Reading a nanobody interface, one mutant at a time

The starting design is a nanobody (VHH) of 114 residues, modelled against a DUF1311 domain-containing protein from Enterobacter.

Target sequence, possibly one domain of the protein: MKVIYQKIYTIIESRNVPDVAKNFELAQKSWLVSRENWCDVQGFMIGSPMYSVFRMDMNISRVDDLNDLLDQIQN

Starting binder: QVQLVESGGGLVQAEGSLRLSCLVSGDDISDSGVGWYRQAPGKQREFVARIFVIGFTQYADSVRGRFTISKDNSKKTLYLQMGSLQPEDTAVYYCRLTNGNYYWGQGTQVTVSS

This is the structural model for those sequences.
Amino acid sequence: MKVIYQKIYTIIESRNVPDVAKNFELAQKSWLVSRENWCDVQGFMIGSPMYSVFRMDMNISRVDDLNDLLDQIQN
Amino acid sequence: QVQLVESGGGLVQAEGSLRLSCLVSGDDISDSGVGWYRQAPGKQREFVARIFVIGFTQYADSVRGRFTISKDNSKKTLYLQMGSLQPEDTAVYYCRLTNGNYYWGQGTQVTVSS
Repeated sequence: MKVIYQKIYTIIESRNVPDVAKNFELAQKSWLVSRENWCDVQGFMIGSPMYSVFRMDMNISRVDDLNDLLDQIQN
Repeated sequence: QVQLVESGGGLVQAEGSLRLSCLVSGDDISDSGVGWYRQAPGKQREFVARIFVIGFTQYADSVRGRFTISKDNSKKTLYLQMGSLQPEDTAVYYCRLTNGNYYWGQGTQVTVSS
């Protein structure tokens, strides 16, 4: 995740669009909050010792979304 | 109005160390991207290090392992600890804040003698 995030930010910076850079960072910050809150809901309501599994599944999905964005803007 | 003031630059011998500081006023650096850039004479300004809003750091390859970026949100201060300095690190170092615009400091000179 870190490397993909860094690559996307570098491309945004190269295009000199600081308002997009701000929105990209705020989007990821909000997603991290949402991930924590959602994993807490699923863990408590399902009664699961699998909090780390729920978190990992969300991280994998987010990595896929970030890779899709990177693939679209690298050209 | 956002203002950034760098300090801590100077003349240092090769293999030496310096710590740069950047005091930010007029903004809360906890929710802004912050970083260091440098410009050597006759060269374009280049990225050195940054801290993303989400806490990740990034370093230019030329400084990774030698430089450490950090910040103190309560003091509104960004730091760059520079170790194992070489003559090619000689440049004016600028701090930058990103919050919908790019805000730059005036720069601080770092000169590394051999």

Numbering runs sequentially along each chain, with no antibody scheme. All structures and outcomes here are computed, and none has been checked by experiment.

The binder sits against a largely helical surface. In CDR2, F52, I54 and F56 pack around the target's Y5, while V53, T57 and Q58 reach the target's E25 and Q6. The binder's Y37, R50 and R96 converge on target E13. CDR1 pairs D31 with target K29, and CDR3 lies near target P18 and K22.

Every mutant carries two changes to the binder and is compared with the reference, the best design so far. We begin with the starting design in that role.

1. V53 in CDR2 packs against target E25 and hydrogen-bonds to it through the backbone, while R96 in CDR3 forms a salt bridge with target E13. Would V53H/R96H bind any differently from the reference? Result: Yes, far more weakly, by prediction. No reliable pose emerges. Histidine is shorter than arginine and mostly uncharged, so losing the salt bridge is one plausible cause.

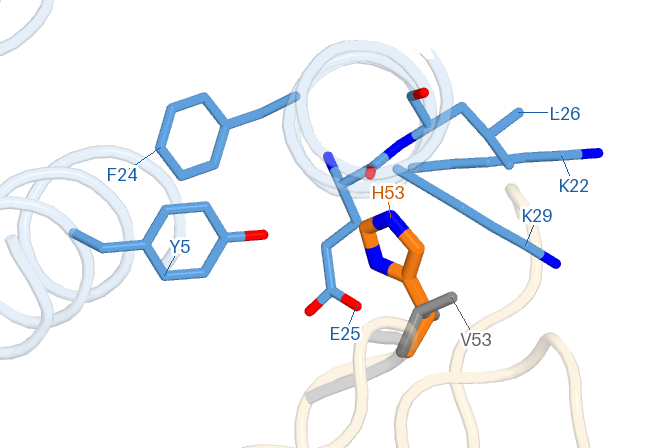
V53H laid onto the reference pose near target K22, E25 and K29, with the old side chain gray, the new one orange and target residues blue. Dashes in these pictures mark polar contacts in a single prediction; the discussion ignores those that don't recur across predictions.

2. In CDR2, R50 lies against target Y9 and pairs with target E13, and T57 makes a backbone hydrogen bond to target Q6. Does R50I/T57D affect binding? Result: It seems to: predicted binding weakens sharply. The model cannot place the binder with confidence. Isoleucine has no charge to offer the glutamate, though the new aspartate may share the blame.

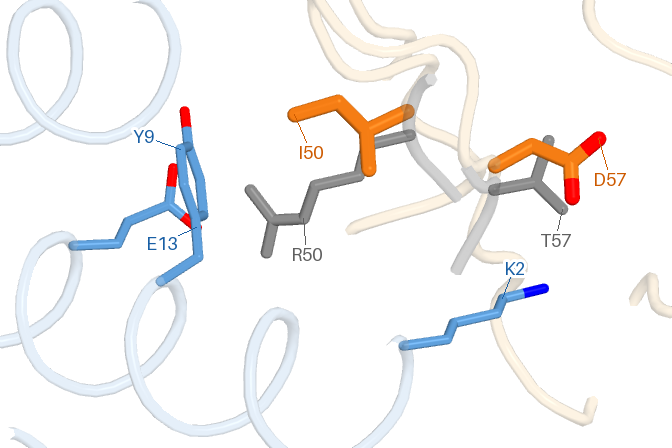
R50I/T57D with target K2, Y9 and E13.

3. R96M/G100L alters CDR3, where R96 pairs with target E13 and G100 grazes target P18, D19 and K22. Could you tell whether affinity improves? Result: No, predicted affinity drops steeply. The pose is uncertain. Methionine keeps much of arginine's length without its charge, which suggests that reach alone is insufficient, although leucine could also crowd the loop.

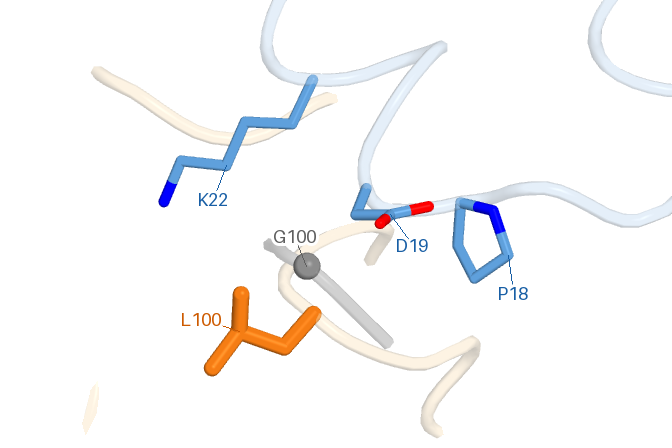
G100L with target P18, D19 and K22.

4. V53T/T57V swaps similarly shaped side chains at the CDR2 positions that make backbone hydrogen bonds to target E25 and Q6. Does it give the target a stronger partner? Result: No, a weaker one in the model. No dependable placement is found. Backbone bonds could in principle survive both changes, so side-chain polarity may matter here.

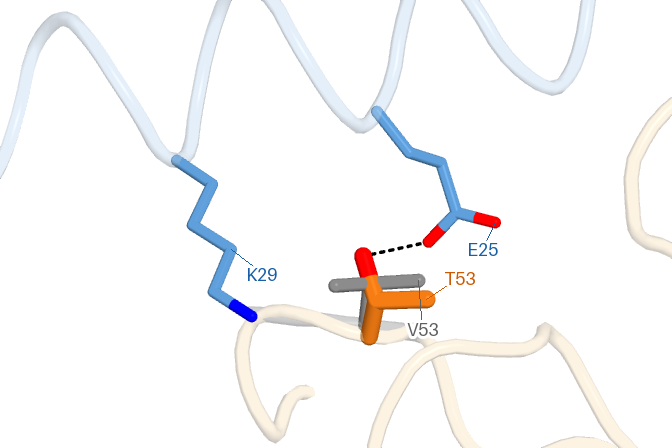
V53T with target E25 and K29.

5. Q58 in CDR2 rests against target Q6, and G100 only brushes target P18, D19 and K22. Before you put Q58E/G100E on an order sheet, ask: does it hurt binding? Result: Yes, predicted binding suffers badly. The binder has no convincing pose. The added negative charges may be unwelcome near a surface that includes the target's E13 and D19.

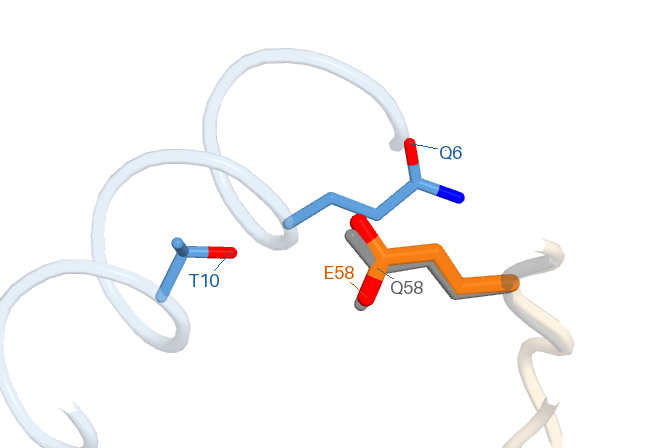
Q58E laid onto the reference pose beside target Q6 and T10.

6. F56 in CDR2 packs against target K2 and Y5, and R96 bridges to target E13. Would you rate F56Y/R96F positive, negative or null for affinity? Result: Strongly negative, the prediction says. The placement is unresolved. Tyrosine adds just a hydroxyl, whereas phenylalanine at 96 removes a charge, making the latter the likelier cause.

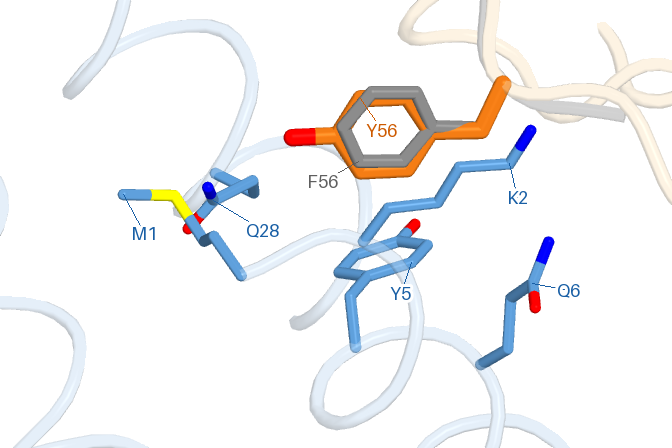
F56Y with target K2, Y5 and Q6.

7. In CDR3, G100 skims target P18, D19 and K22, and N101 hardly reaches target P18. Would G100E/N101R bind differently from the reference? Result: Yes, it is predicted to bind more weakly. No trustworthy pose is available to explain why. Glycine permits backbone angles that other residues resist, so loop shape may be involved.

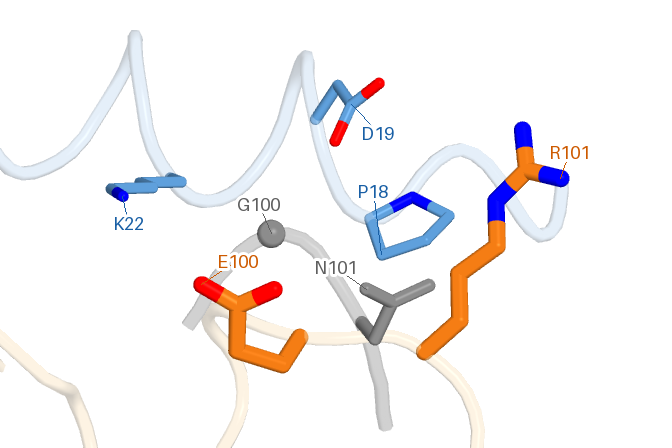
G100E/N101R with target P18, D19 and K22.

8. Q58H/G100D replaces the glutamine resting on target Q6 and the glycine at the fringe of target P18, D19 and K22. Does it affect binding? Result: It seems to: modelled binding weakens. The pose is again doubtful. Aspartate could restrict the loop or repel target D19, but the histidine's effect cannot be separated out.

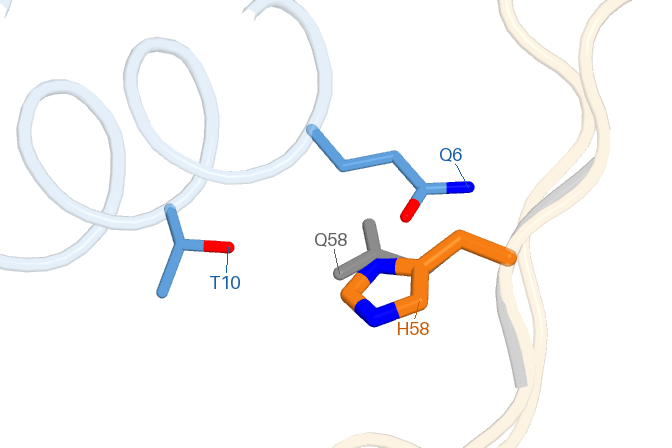
Q58H with target Q6 and T10.

9. T57S/G100A removes a methyl group from the residue whose backbone bonds to target Q6, and adds one to the glycine near target P18. Can you say whether affinity improves? Result: No, computed affinity drops. The binder is not reliably placed. Such small changes may act through local backbone preferences, though no contact shows this.

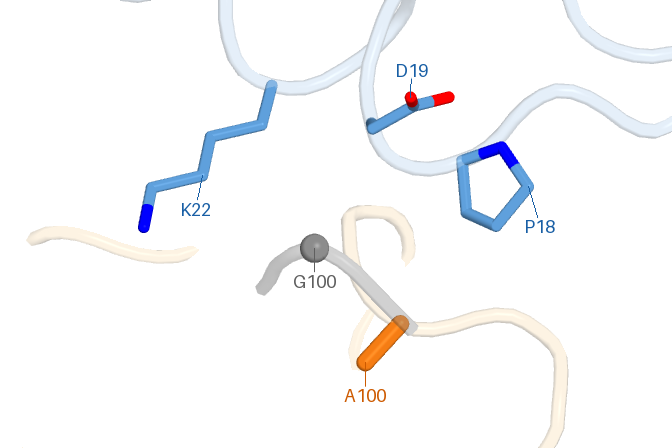
G100A laid onto the reference pose near target P18, D19 and K22.

10. D31 in CDR1 forms a salt bridge with target K29, and V53 sits against target E25. Does D31L/V53H give the target a stronger partner? Result: No, a much weaker one is predicted. No clear pose comes out. Leucine cannot pair with lysine, but V53H also appears in mutant 1 and may be too bulky for its place.

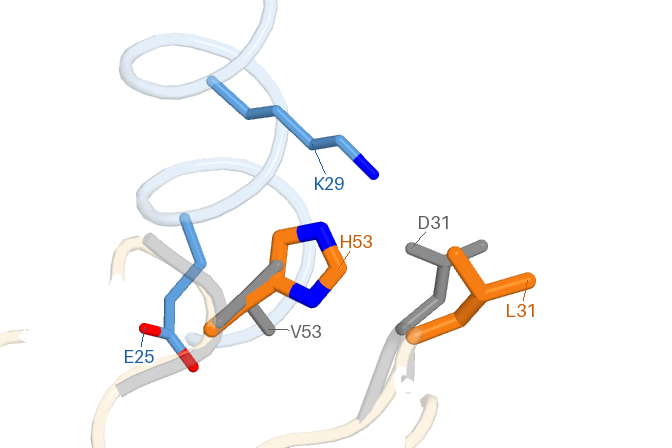
D31L/V53H with target E25 and K29.

11. F56 covers target K2 and Y5, while N99 in CDR3 hydrogen-bonds to target K22. Suppose you are about to order F56V/N99D: does it hurt binding? Result: Yes, binding is expected to suffer greatly. The model settles on no firm pose. Valine may be too short to cover the same surface, and aspartate brings a charge of unknown effect.

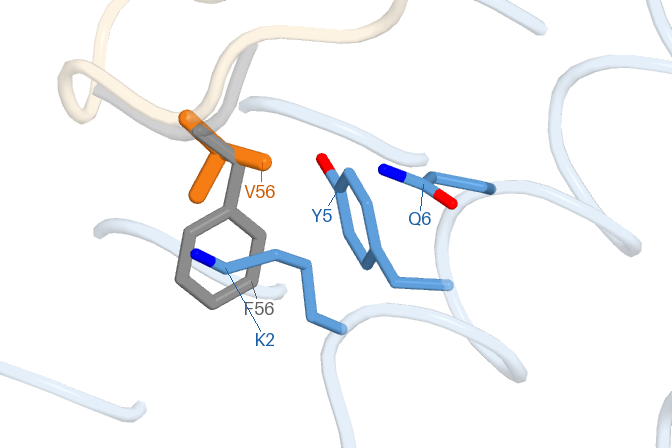
F56V laid onto the reference pose beside target K2, Y5 and Q6.

12. R96 pairs with target E13, and N101 makes only glancing contact with target P18. Is R96M/N101P positive, negative or null for affinity? Result: Very negative, most likely, as modelled. The pose cannot be trusted. Proline may distort CDR3, but every mutant lacking R96 has fared much worse, which points toward the salt bridge.

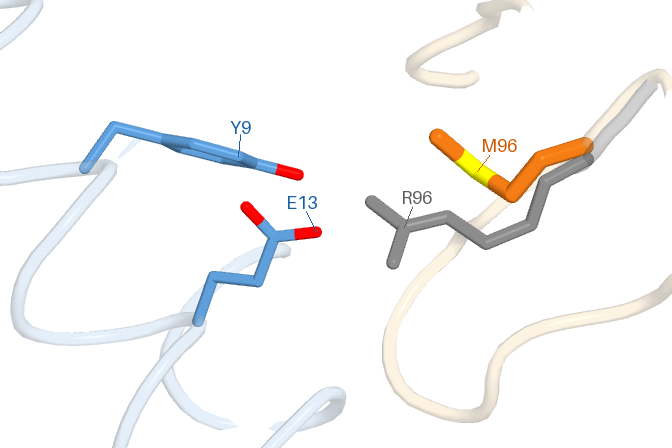
R96M laid onto the reference pose with target Y9 and E13.

13. D31 bridges to target K29, and F56 packs against target K2 and Y5. Would D31G/F56M bind any differently from the reference? Result: No, essentially no differently in the prediction, so the reference stays. G31 makes no lasting contact, while M56 keeps the packing on target K2 and Y5. A long nonpolar side chain apparently can stand in for the ring. The salt bridge looks dispensable, unless methionine offsets its loss.

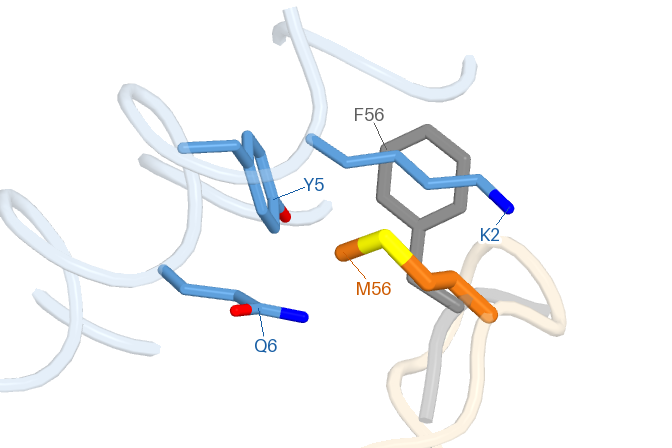
F56M with target K2, Y5 and Q6.

14. In CDR3, N99 hydrogen-bonds to target K22 and Y102 leans on target P18. Does N99Q/Y102W affect binding? Result: It seems to: predicted binding improves, and this mutant becomes the reference. Q99 trades the hydrogen bond for packing against target K22 and E25. W102 spreads across target E13, N16, V17, P18 and A21. The binder's unchanged T98 also gains packing and a backbone hydrogen bond with target Y9, plus a hydrogen bond to target E25. The larger side chains probably seat the loop more fully, though neither can be credited alone.

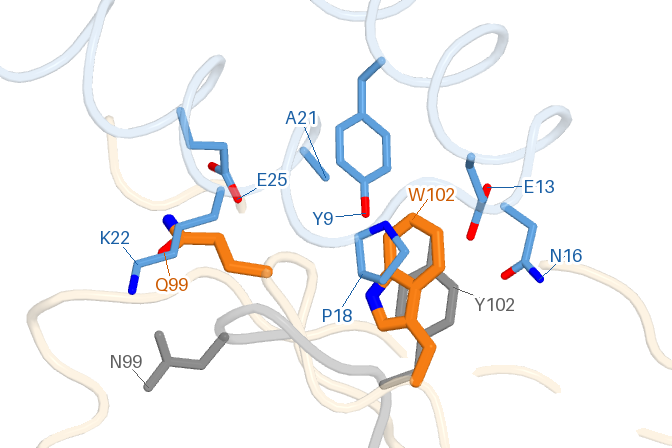
N99Q/Y102W with target E13, N16, P18, A21, K22 and E25.

15. In this reference, R50 still lies on target Y9 and pairs with target E13, and G100 just grazes target P18. Could you tell whether R50E/G100S improves affinity? Result: No, predicted affinity falls a long way. There is no credible pose. Reversing the charge would set glutamate against glutamate, a likely source of repulsion, and the loop loses its glycine too.

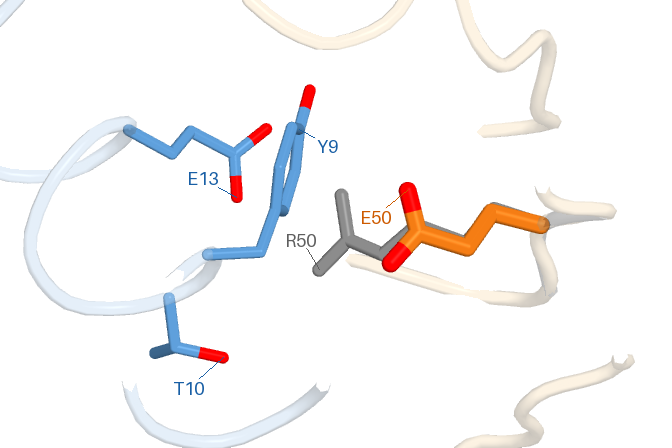
R50E laid onto the reference pose with target Y9, T10 and E13.

16. R50 engages target Y9 and E13, while I54 in CDR2 nestles among target Y5, Q28, K29 and L32. Does R50N/I54F give the target a stronger partner? Result: No, a far weaker one by computation. The placement stays uncertain. Asparagine, like the other replacements at 50, lacks arginine's reach and positive charge, and phenylalanine may overfill the isoleucine's space.

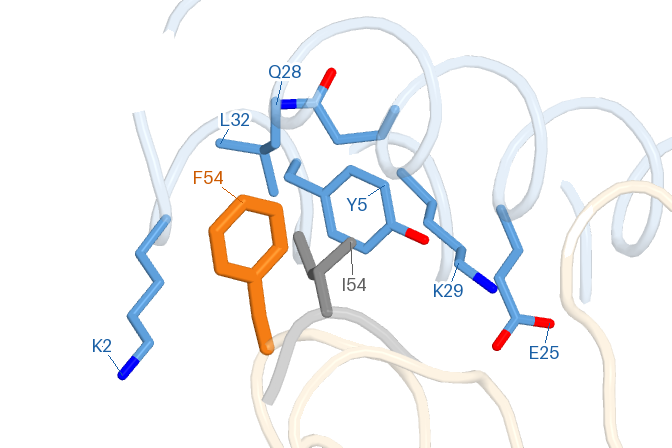
I54F with target Y5, Q28, K29 and L32.

17. F52 in CDR2 packs against target Y5, Q6, Y9 and E25, and W102 covers target E13, N16, V17, P18 and A21. Before ordering F52Y/W102Y, consider: does it hurt binding? Result: Yes, modelled binding suffers severely. No secure pose is found. Restoring tyrosine probably gives up some packing, but the starting design holds a pose with Y102, so suspicion also falls on the new hydroxyl at 52.

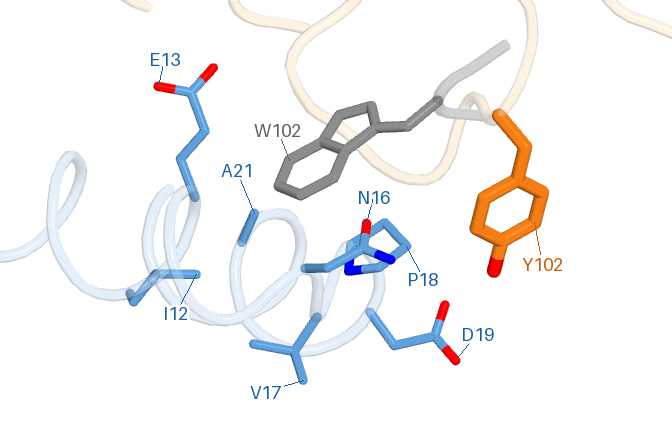
W102Y laid onto the reference pose near target E13, N16, V17, P18 and A21.

18. F52 contacts target Y5, Q6, Y9 and E25, and I54 contacts target Y5, Q28, K29 and L32. How would you rate F52Y/I54V for affinity: positive, negative or null? Result: Heavily negative, according to the model. The pose is unreliable. F52Y recurs from mutant 17, suggesting little room for a hydroxyl, while valine may leave a gap at 54.

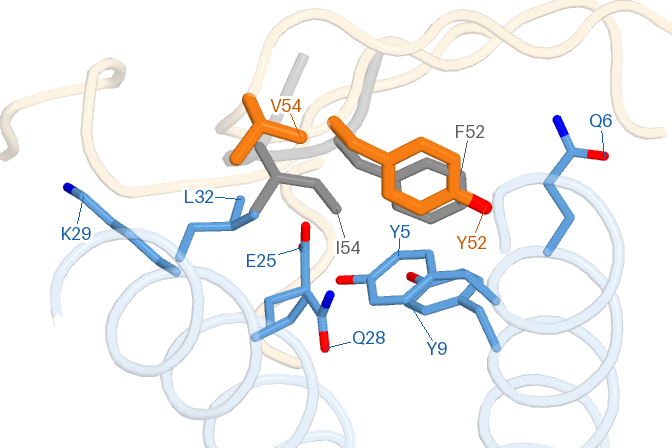
F52Y/I54V with target Y5, Q6, Y9, E25, Q28, K29 and L32.

19. F56 packs against target K2 and Y5. T98 in CDR3 packs on target Y9, bonds to it through the backbone and hydrogen-bonds to target E25. Would F56W/T98S bind differently from the reference? Result: Yes, more strongly by prediction, and it becomes the reference. W56 keeps target K2 and Y5 and adds M1, while S98 only brushes target Y9 and A21. W102 gains a hydrogen bond to target N16 but stops packing on target E13. I54 loses its contact with target Y5, and Q99 its contact with target K22. The broader ring and the new bond may outweigh these losses, but the two changes are not tested apart.

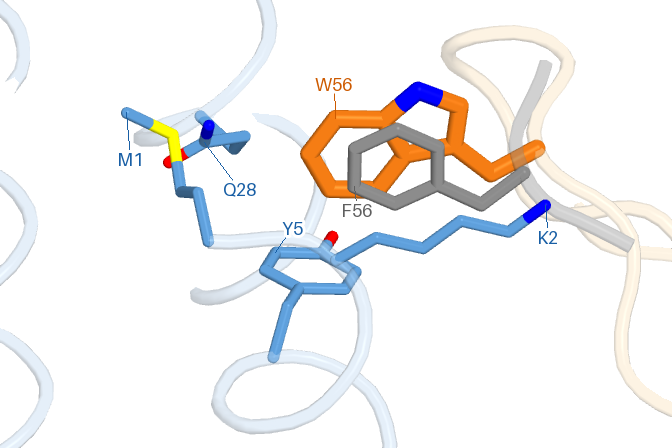
F56W with target M1, K2, Y5 and Q28.

The best design overall is mutant 19, which carries F56W/T98S/N99Q/Y102W. Its predicted binding is far better than the starting design's, with moderate confidence in the modelled interface.

Final binder: QVQLVESGGGLVQAEGSLRLSCLVSGDDISDSGVGWYRQAPGKQREFVARIFVIGWTQYADSVRGRFTISKDNSKKTLYLQMGSLQPEDTAVYYCRLSQGNWYWGQGTQVTVSS

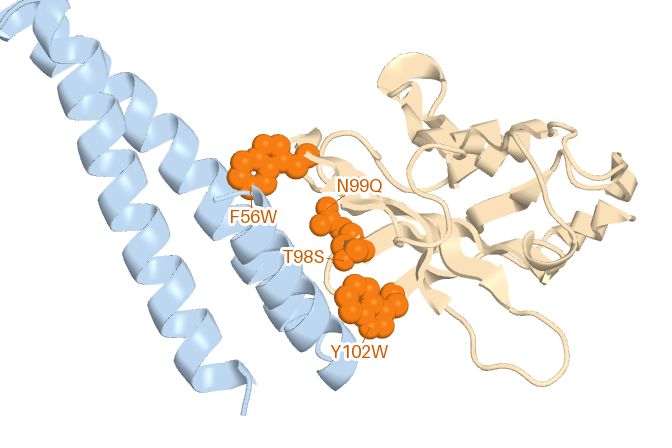
The final complex, with the target pale blue, the binder pale orange and the side chains that differ from the start as orange spheres.

What does this target want from a binder? Because the changes come in pairs, each preference is an inference. The predictions favor long, positively charged side chains at binder positions 50 and 96. In the final model both arginines pair with target E13 and contact target Y9, while the framework's Y37 also hydrogen-bonds to that glutamate.

They favor closely fitted nonpolar residues in CDR2: F52 against target Y5, Q6, Y9 and E25, V53 against target E25, and I54 against target Q28, K29 and L32. T57 and Q58 are best kept beside target Q6. The edges seem to welcome large rings, with W56 over target M1, K2 and Y5, and W102 by target N16, P18 and A21. S98 and Q99 accompany the gains without prominent final contacts, and D31's bridge to target K29 appears less essential.

The predictions argue against removing either arginine, adding a hydroxyl at 52, placing polar residues at 53, resizing 54 or shortening 56 to valine. They also discourage replacing G100: it scarcely touches the target, yet every mutant without it is predicted to bind worse.